Engineer: The target is quinol monooxygenase from Actinomycetes: MATIVSATWIAIEGHEGTVAESLQSLVEATHAEPGNLVYEVYVDDAEPRVFRIFEKYVDDDAFQAHIDSPHFSEYGTLGAIPHLEGRERRTFRAL

The starting antibody Fv, numbered sequentially along each chain, is: VH: QVQLVQSGAEVKKPGSSVKVSCKASGYTISDYLMHWVRQAPGQGLEWIGYINPGRKKIEYNQNFKDKATITADESTNTAYMELSSLRSEDTAFYFCARGNDVIDYWGQGTTVTVSS VL: DIQLTQSPSSLSASVGDRVTMSCKSSQSLNILGIPVDNLAWYQQKPGKAPKLLIYWVSSLASGVPSRFSGSGSGTDFTLTISSLQPEDIATYYCHQDAYPYTFGGGTKLEIK

The predicted pose of the binder on its target:
Amino acid sequence: MATIVSATWIAIEGHEGTVAESLQSLVEATHAEPGNLVYEVYVDDAEPRVFRIFEKYVDDDAFQAHIDSPHFSEYGTLGAIPHLEGRERRTFRAL
Amino acid sequence: QVQLVQSGAEVKKPGSSVKVSCKASGYTISDYLMHWVRQAPGQGLEWIGYINPGRKKIEYNQNFKDKATITADESTNTAYMELSSLRSEDTAFYFCARGNDVIDYWGQGTTVTVSS
Amino acid sequence: DIQLTQSPSSLSASVGDRVTMSCKSSQSLNILGIPVDNLAWYQQKPGKAPKLLIYWVSSLASGVPSRFSGSGSGTDFTLTISSLQPEDIATYYCHQDAYPYTFGGGTKLEIK
């Protein structure tokens, strides 16, 4: 059963560029994961601090592998997350 | 298997300093944040700060920025926290903890006792 | 800084009971109209390090029994144990998981 995730990362004011840079690298690296099916990031047109992340993985183990990956560590944990004021995540199932 | 092993208990006199170590195994410390957390006897948890070893950035709780100095040595996979000008109210358990997406793994804790 | 107030400070219940404890933040965890998930729960047994139970408000950490659940938004968050077990004796802390990384004062859970 595919694991579907929607996440929102909200940058600290003035940190938008740092977050965007890290997310661009994270997108590129995540596409190389054998279990990743979709990884797309968007910036809100009206609010440059708001980044939306859409993710799809073959199963829950593949999603956990993404979180545990060196590139999530480098670009997510180290690169972006310290520059976030807040974040949220929701999981979904396909109809 | 991720493991954080801290240095042993310390008994110190007021006015001295102490350096607590936190050696990581099962992962490379430059890939994650390392937080430090204090727990005074019978009290709750208090965040001291973190080091981002991969980006060479350190962030402190304002209450600790004149008390604590956080460092890391990537060649030994070890993080450190030094407490200076020790006072009796610095008596506490001190924990290191790995910051992934959330704080996920904790060291066993180091007791620092400050007494005359 | 966001202050977290946990209630009750201590709680006594019987094995099998449904247990609920509260964490209230001094500021809404809603940023730019978006409810954010910067809240986690930790279990700490006497003489031990804290252990992650719940992250992102309601996500169960690996190896945590399904009797534990988290919920809430805004200023009000809840940890629930659906059927209390003897091994659940501990102090439970909520944690605001973004700078400046704050903890609640804890709820001490005892078995009658």

Analyst: Every structure and binding outcome here is predicted rather than measured.

Engineer: On the heavy chain, H:S30 grazes target L78 and H:V102 grazes target R87. True or false: H:S30→T + H:V102→I would boost predicted affinity.

Analyst: True, predicted affinity goes up, and both substitutions carry forward. Neither new residue makes steady contact, but the pose shifts: H:K57 reaches target E13 and H:N100 reaches I12 and P82, while H:D31 releases S73. Neither substitution can be credited alone.

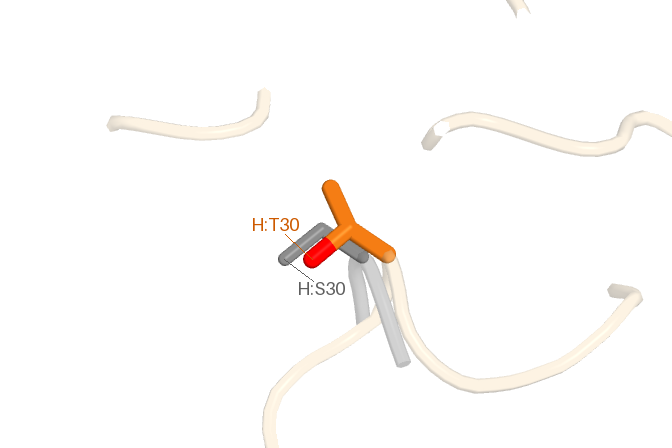
H:S30→T, with the old binder laid onto the new pose, shows the old side chain gray and the new orange; target residues, otherwise blue, are too distant to appear. Dashes in these pictures mark polar contacts in a single prediction; some don't hold up in repeat predictions, and the text doesn't count them.

Engineer: On the light chain, L:P35 lightly touches target E88. What does L:P35→M do to modelled binding strength?

Analyst: It decreases sharply in the prediction, and no reliable pose emerges. Proline's rigidity may hold this loop in shape.

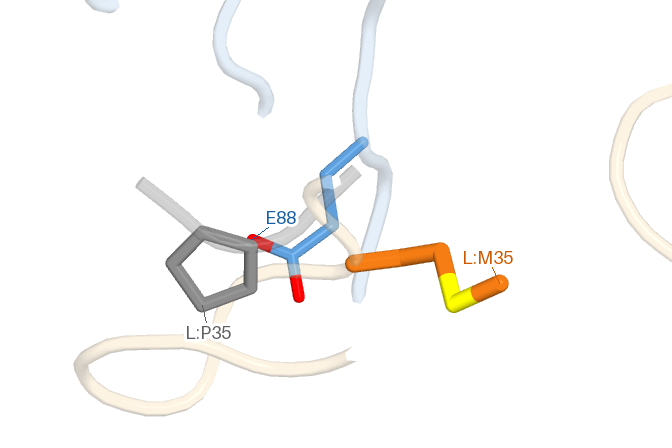
L:P35→M, laid onto the earlier pose, beside target E88.

Engineer: H:D101 now rests against target L84, E85 and G86. Would H:D101→T help or hurt?

Analyst: It helps predicted binding, giving the best design so far. Threonine keeps L84 and E85, and L:V36 gains contact with G86. In this pose, removing a negative charge beside E85 probably eases repulsion.

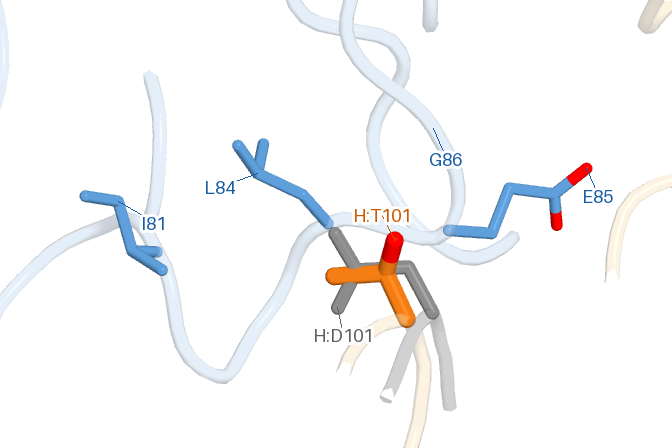
H:D101→T with target I81, L84, E85 and G86.

Engineer: H:Y50 and H:G99 lack steady contacts, and H:T101 touches target L84 and E85. L:D37 hydrogen-bonds to the R87 and R89 backbones, salt-bridges R87 and touches E88. Does binding rise after H:Y50→R + H:G99→Q + H:T101→D + L:D37→N?

Analyst: Yes, predicted binding rises greatly, and all are kept. The pose shifts again. The restored H:D101 salt-bridges target R87 and R89, lies against I67 and F72, and hydrogen-bonds through its backbone to T77 and R87. Aspartate plausibly suits these arginines better than it suited E85.

H:R50 bonds to the P82 backbone, H:Q99 only skims the target, and L:N37 keeps its backbone bonds without placing a charge beside E88. The individual contributions cannot be separated.

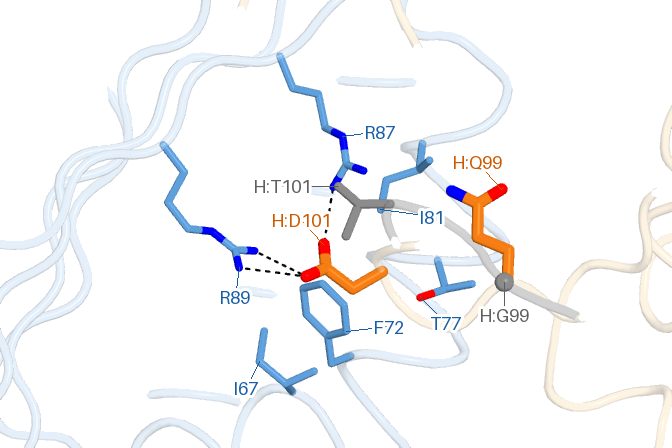
H:T101→D + H:G99→Q, with the old binder laid onto the new pose, among target I67, F72, T77, I81, R87 and R89.

Engineer: L:N37 holds target R87 through R89. Does L:N37→Y reduce predicted affinity?

Analyst: Yes, predicted affinity drops. Tyrosine only brushes R87 and E88, and the backbone bonds disappear, perhaps because the ring fits poorly against this strand. H:N52 and H:R55 also lose contacts with the target helix at E74 and L78.

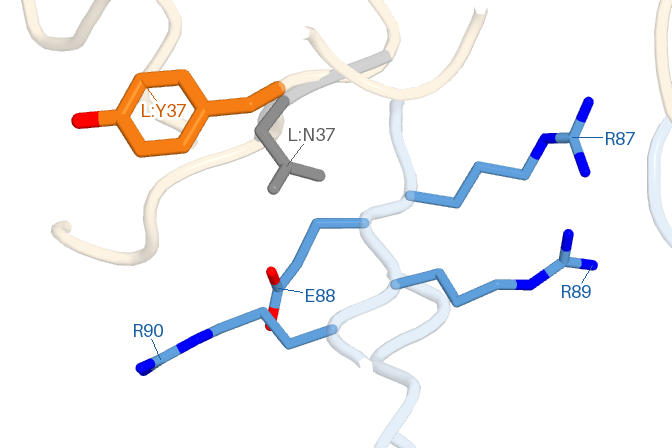
L:N37→Y alongside target R87, E88, R89 and R90.

Engineer: H:T30 grazes target L78, and L:Y99 pairs backbone to backbone with E85. True or false: H:T30→I + L:Y99→N would boost affinity.

Analyst: False; predicted affinity stays level, so neither is kept. Both contacts persist, though H:N100 loses its bond to target D68. The backbone pairing apparently does not require tyrosine's ring.

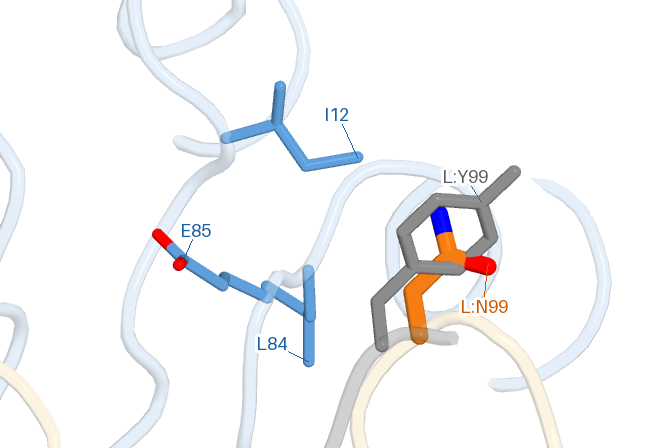
L:Y99→N near target I12, L84 and E85.

Engineer: H:D31 bonds to target S73, and H:N100 to D68 and T77. L:L32 touches E47 and R49, and L:V36 touches G86 and R87. What is the impact of H:D31→I + H:N100→T + L:L32→A + L:V36→A?

Analyst: Computed binding strength decreases. H:I31 keeps S73 and H:T100 bonds to T77 through its backbone, but the D68 bond goes, and the alanines lose R49 and R87. Reduced packing may contribute, though no substitution is isolated.

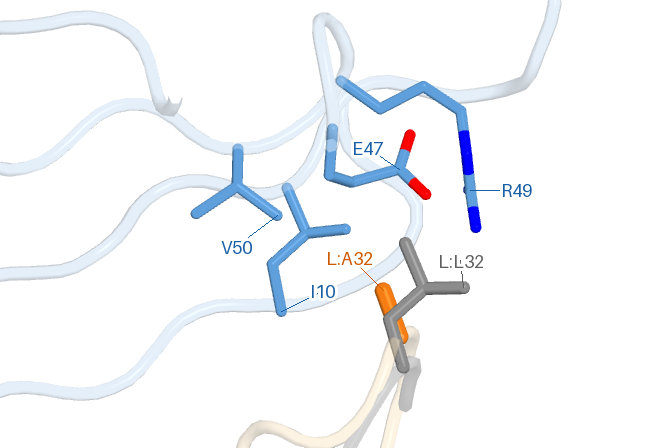
L:L32→A with target I10, E47, R49 and V50.

Engineer: L:I31 lies against target I10 and E85. Would L:I31→Q help or hurt?

Analyst: Neither, really, in the prediction, so isoleucine stays. Glutamine only skims E85, and the helix contacts of H:N52 and H:R55 lapse, suggesting these interactions are dispensable.

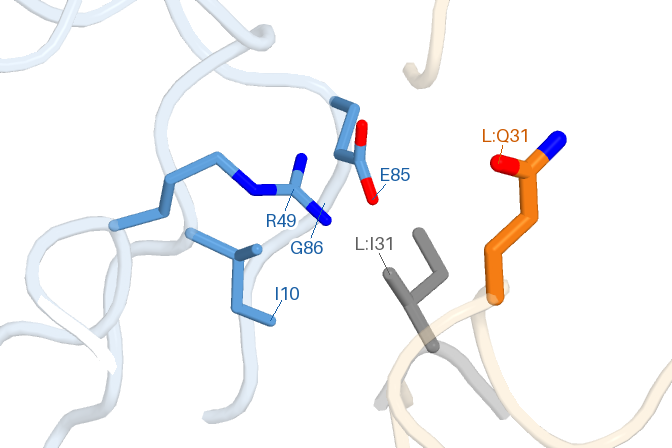
L:I31→Q near target I10, R49, E85 and G86.

Engineer: The H:D31 backbone bonds to target S73. Does binding rise after H:D31→N?

Analyst: No, predicted binding stays flat, and aspartate remains. Asparagine makes the same bond, which presumably depends little on the side chain.

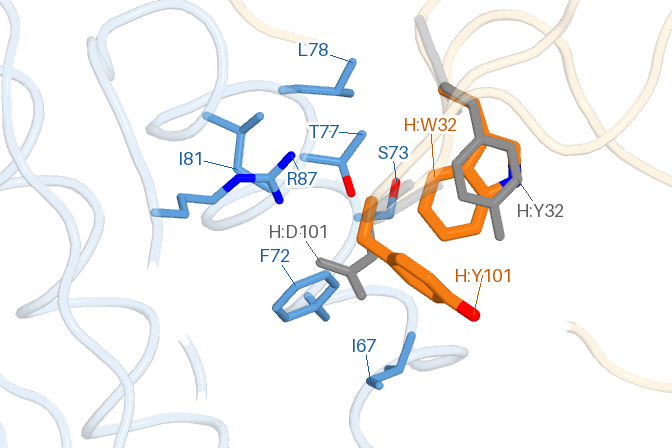
H:D101→Y + H:Y32→W among target I67, F72, S73, T77 and R87.

Engineer: That follows a separate variant of the same design. There, H:Y32 skims the target around S73, H:D101 salt-bridges R87 and R89, L:N37 holds their backbones, and L:Y99 pairs with E85. Does H:Y32→W + H:D101→Y + L:N37→Q + L:Y99→S reduce affinity?

Analyst: Yes, predicted affinity falls steeply. H:W32 settles against S73 and T77, and L:Q37 keeps the backbone bonds, but H:Y101 has no salt bridges and L:S99 releases E85. The lost charge pairing is a likely contributor, though unproven.

Engineer: And H:D31→N is made without those substitutions?

Analyst: Yes, it starts from the best design so far.

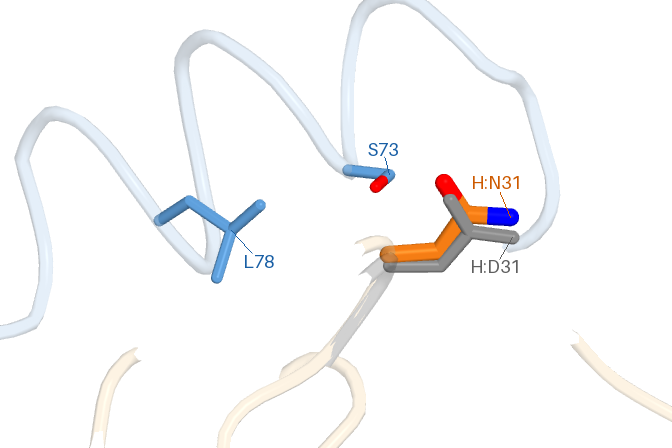
H:D31→N beside target S73 and L78.

Engineer: H:L33 nestles against target T77, L78 and P82, while L:Y99 pairs with E85. True or false: H:L33→Y + L:Y99→D would boost affinity.

Analyst: False; predicted affinity goes far down. H:Y33 loses T77, L:D99 loses E85, and H:R50 leaves P82. Crowding by tyrosine or repulsion between aspartate and E85 could be responsible.

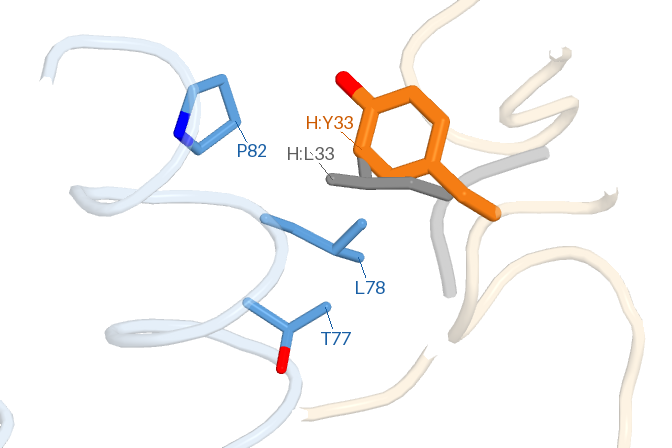
H:L33→Y against target T77, L78 and P82.

Engineer: H:I102 brushes target R87, and L:V36 touches G86 and R87. How does H:I102→T + L:V36→I affect binding strength?

Analyst: Modelled strength is essentially unaffected, so neither is adopted. H:T102 has no steady contact, while L:I36 preserves valine's packing, suggesting room for a slightly larger group.

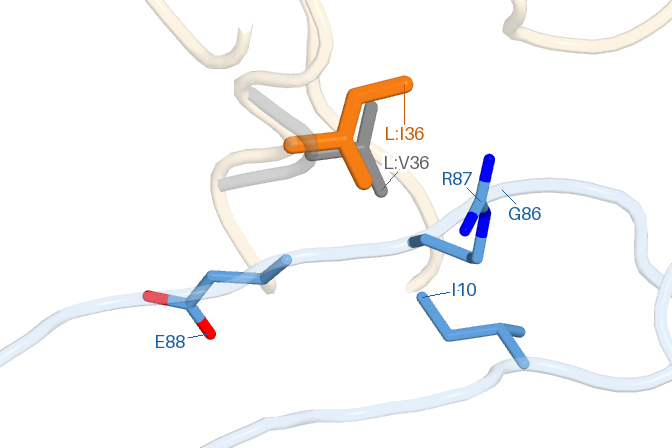
L:V36→I with target I10, G86, R87 and E88.

Engineer: H:D31 bonds to target S73, and H:N100 to D68 and T77. Would H:D31→G + H:N100→R help or hurt?

Analyst: Neither, by prediction, and the best design so far stands. Glycine keeps the S73 bond. Arginine bonds to the I67, D68 and S69 backbones, but H:L33 loses L78 and H:D101 loses T77, so gains and losses may cancel.

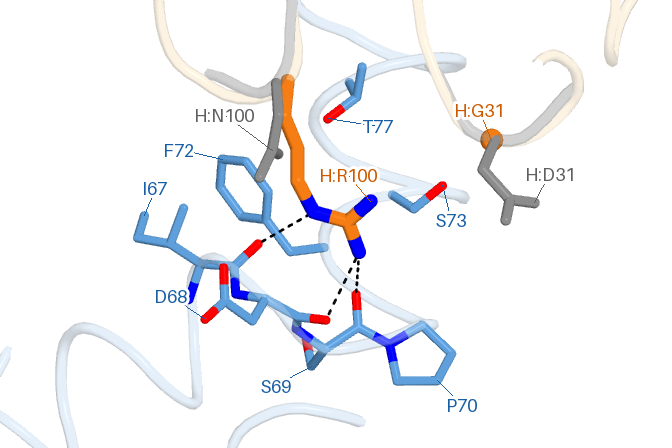
H:N100→R + H:D31→G near target I67, D68, S69, S73 and T77.

Engineer: H:G54 has no steady contact, while H:R55 bonds to the target's E74 backbone and touches L78. Does binding rise after H:G54→K + H:R55→V?

Analyst: Yes, predicted binding rises, and both carry forward. H:K54 salt-bridges E74 and lies against L78, while H:V55 makes no lasting contact. The positive charge may be better placed at H:54, though the substitutions are only seen together.

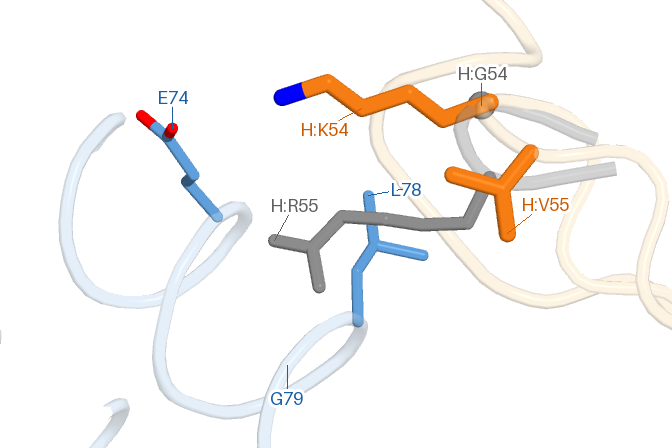
H:G54→K + H:R55→V beside target E74, L78 and G79.

Engineer: L:D97 salt-bridges target R87, and L:A98 grazes E85. Does L:D97→Y + L:A98→V reduce affinity?

Analyst: Yes, it reduces predicted affinity. L:V98 still grazes E85, but L:Y97 has no steady contact, making the missing salt bridge a plausible cause.

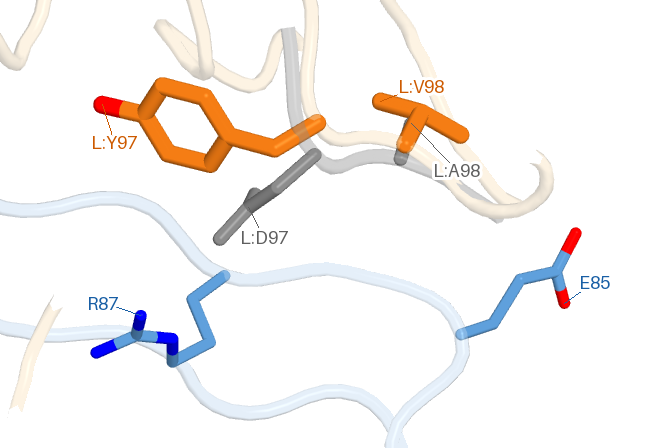
L:D97→Y + L:A98→V with target E85 and R87.

Engineer: L:L32 rests on target E47 and R49. True or false: L:L32→I would boost affinity.

Analyst: False; computed affinity stays level, and leucine remains. Isoleucine keeps both contacts, probably because it is similar in size.

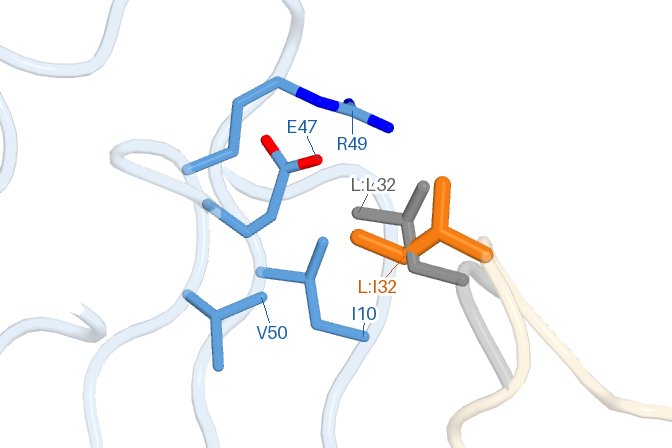
L:L32→I near target I10, E47, R49 and V50.

Engineer: Which design is best overall?

Analyst: The one carrying H:S30→T + H:Y50→R + H:G54→K + H:R55→V + H:G99→Q + H:V102→I + L:D37→N. Its interface is confidently modelled, and it is predicted to bind far better than the start: VH: QVQLVQSGAEVKKPGSSVKVSCKASGYTITDYLMHWVRQAPGQGLEWIGRINPKVKKIEYNQNFKDKATITADESTNTAYMELSSLRSEDTAFYFCARQNDIIDYWGQGTTVTVSS VL: DIQLTQSPSSLSASVGDRVTMSCKSSQSLNILGIPVNNLAWYQQKPGKAPKLLIYWVSSLASGVPSRFSGSGSGTDFTLTISSLQPEDIATYYCHQDAYPYTFGGGTKLEIK

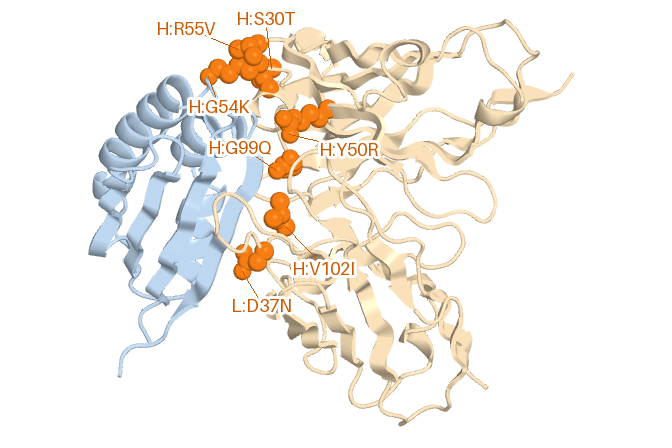
The final complex shows the target pale blue, the binder pale orange and side chains differing from the start as orange spheres.

Engineer: What does this target want from a binder?

Analyst: The predictions favor aspartate at H:101 facing target R87 and R89, and at L:97 facing R87. Along that strand they favor a neutral amide at L:37 that preserves the backbone bonds, proline at L:35, and branched aliphatic packing from L:36 and nearby L:32. Around target E74 to P82, they favor leucine at H:33, arginine at H:50 and lysine at H:54. Much of this rests on combined substitutions, while H:31 and L:31 appear tolerant.

They disfavor methionine at L:35 and tyrosine at L:37. Less certainly, they disfavor tyrosine at H:33, H:101 or L:97, alanines at L:32 and L:36, and acidic side chains beside target E85.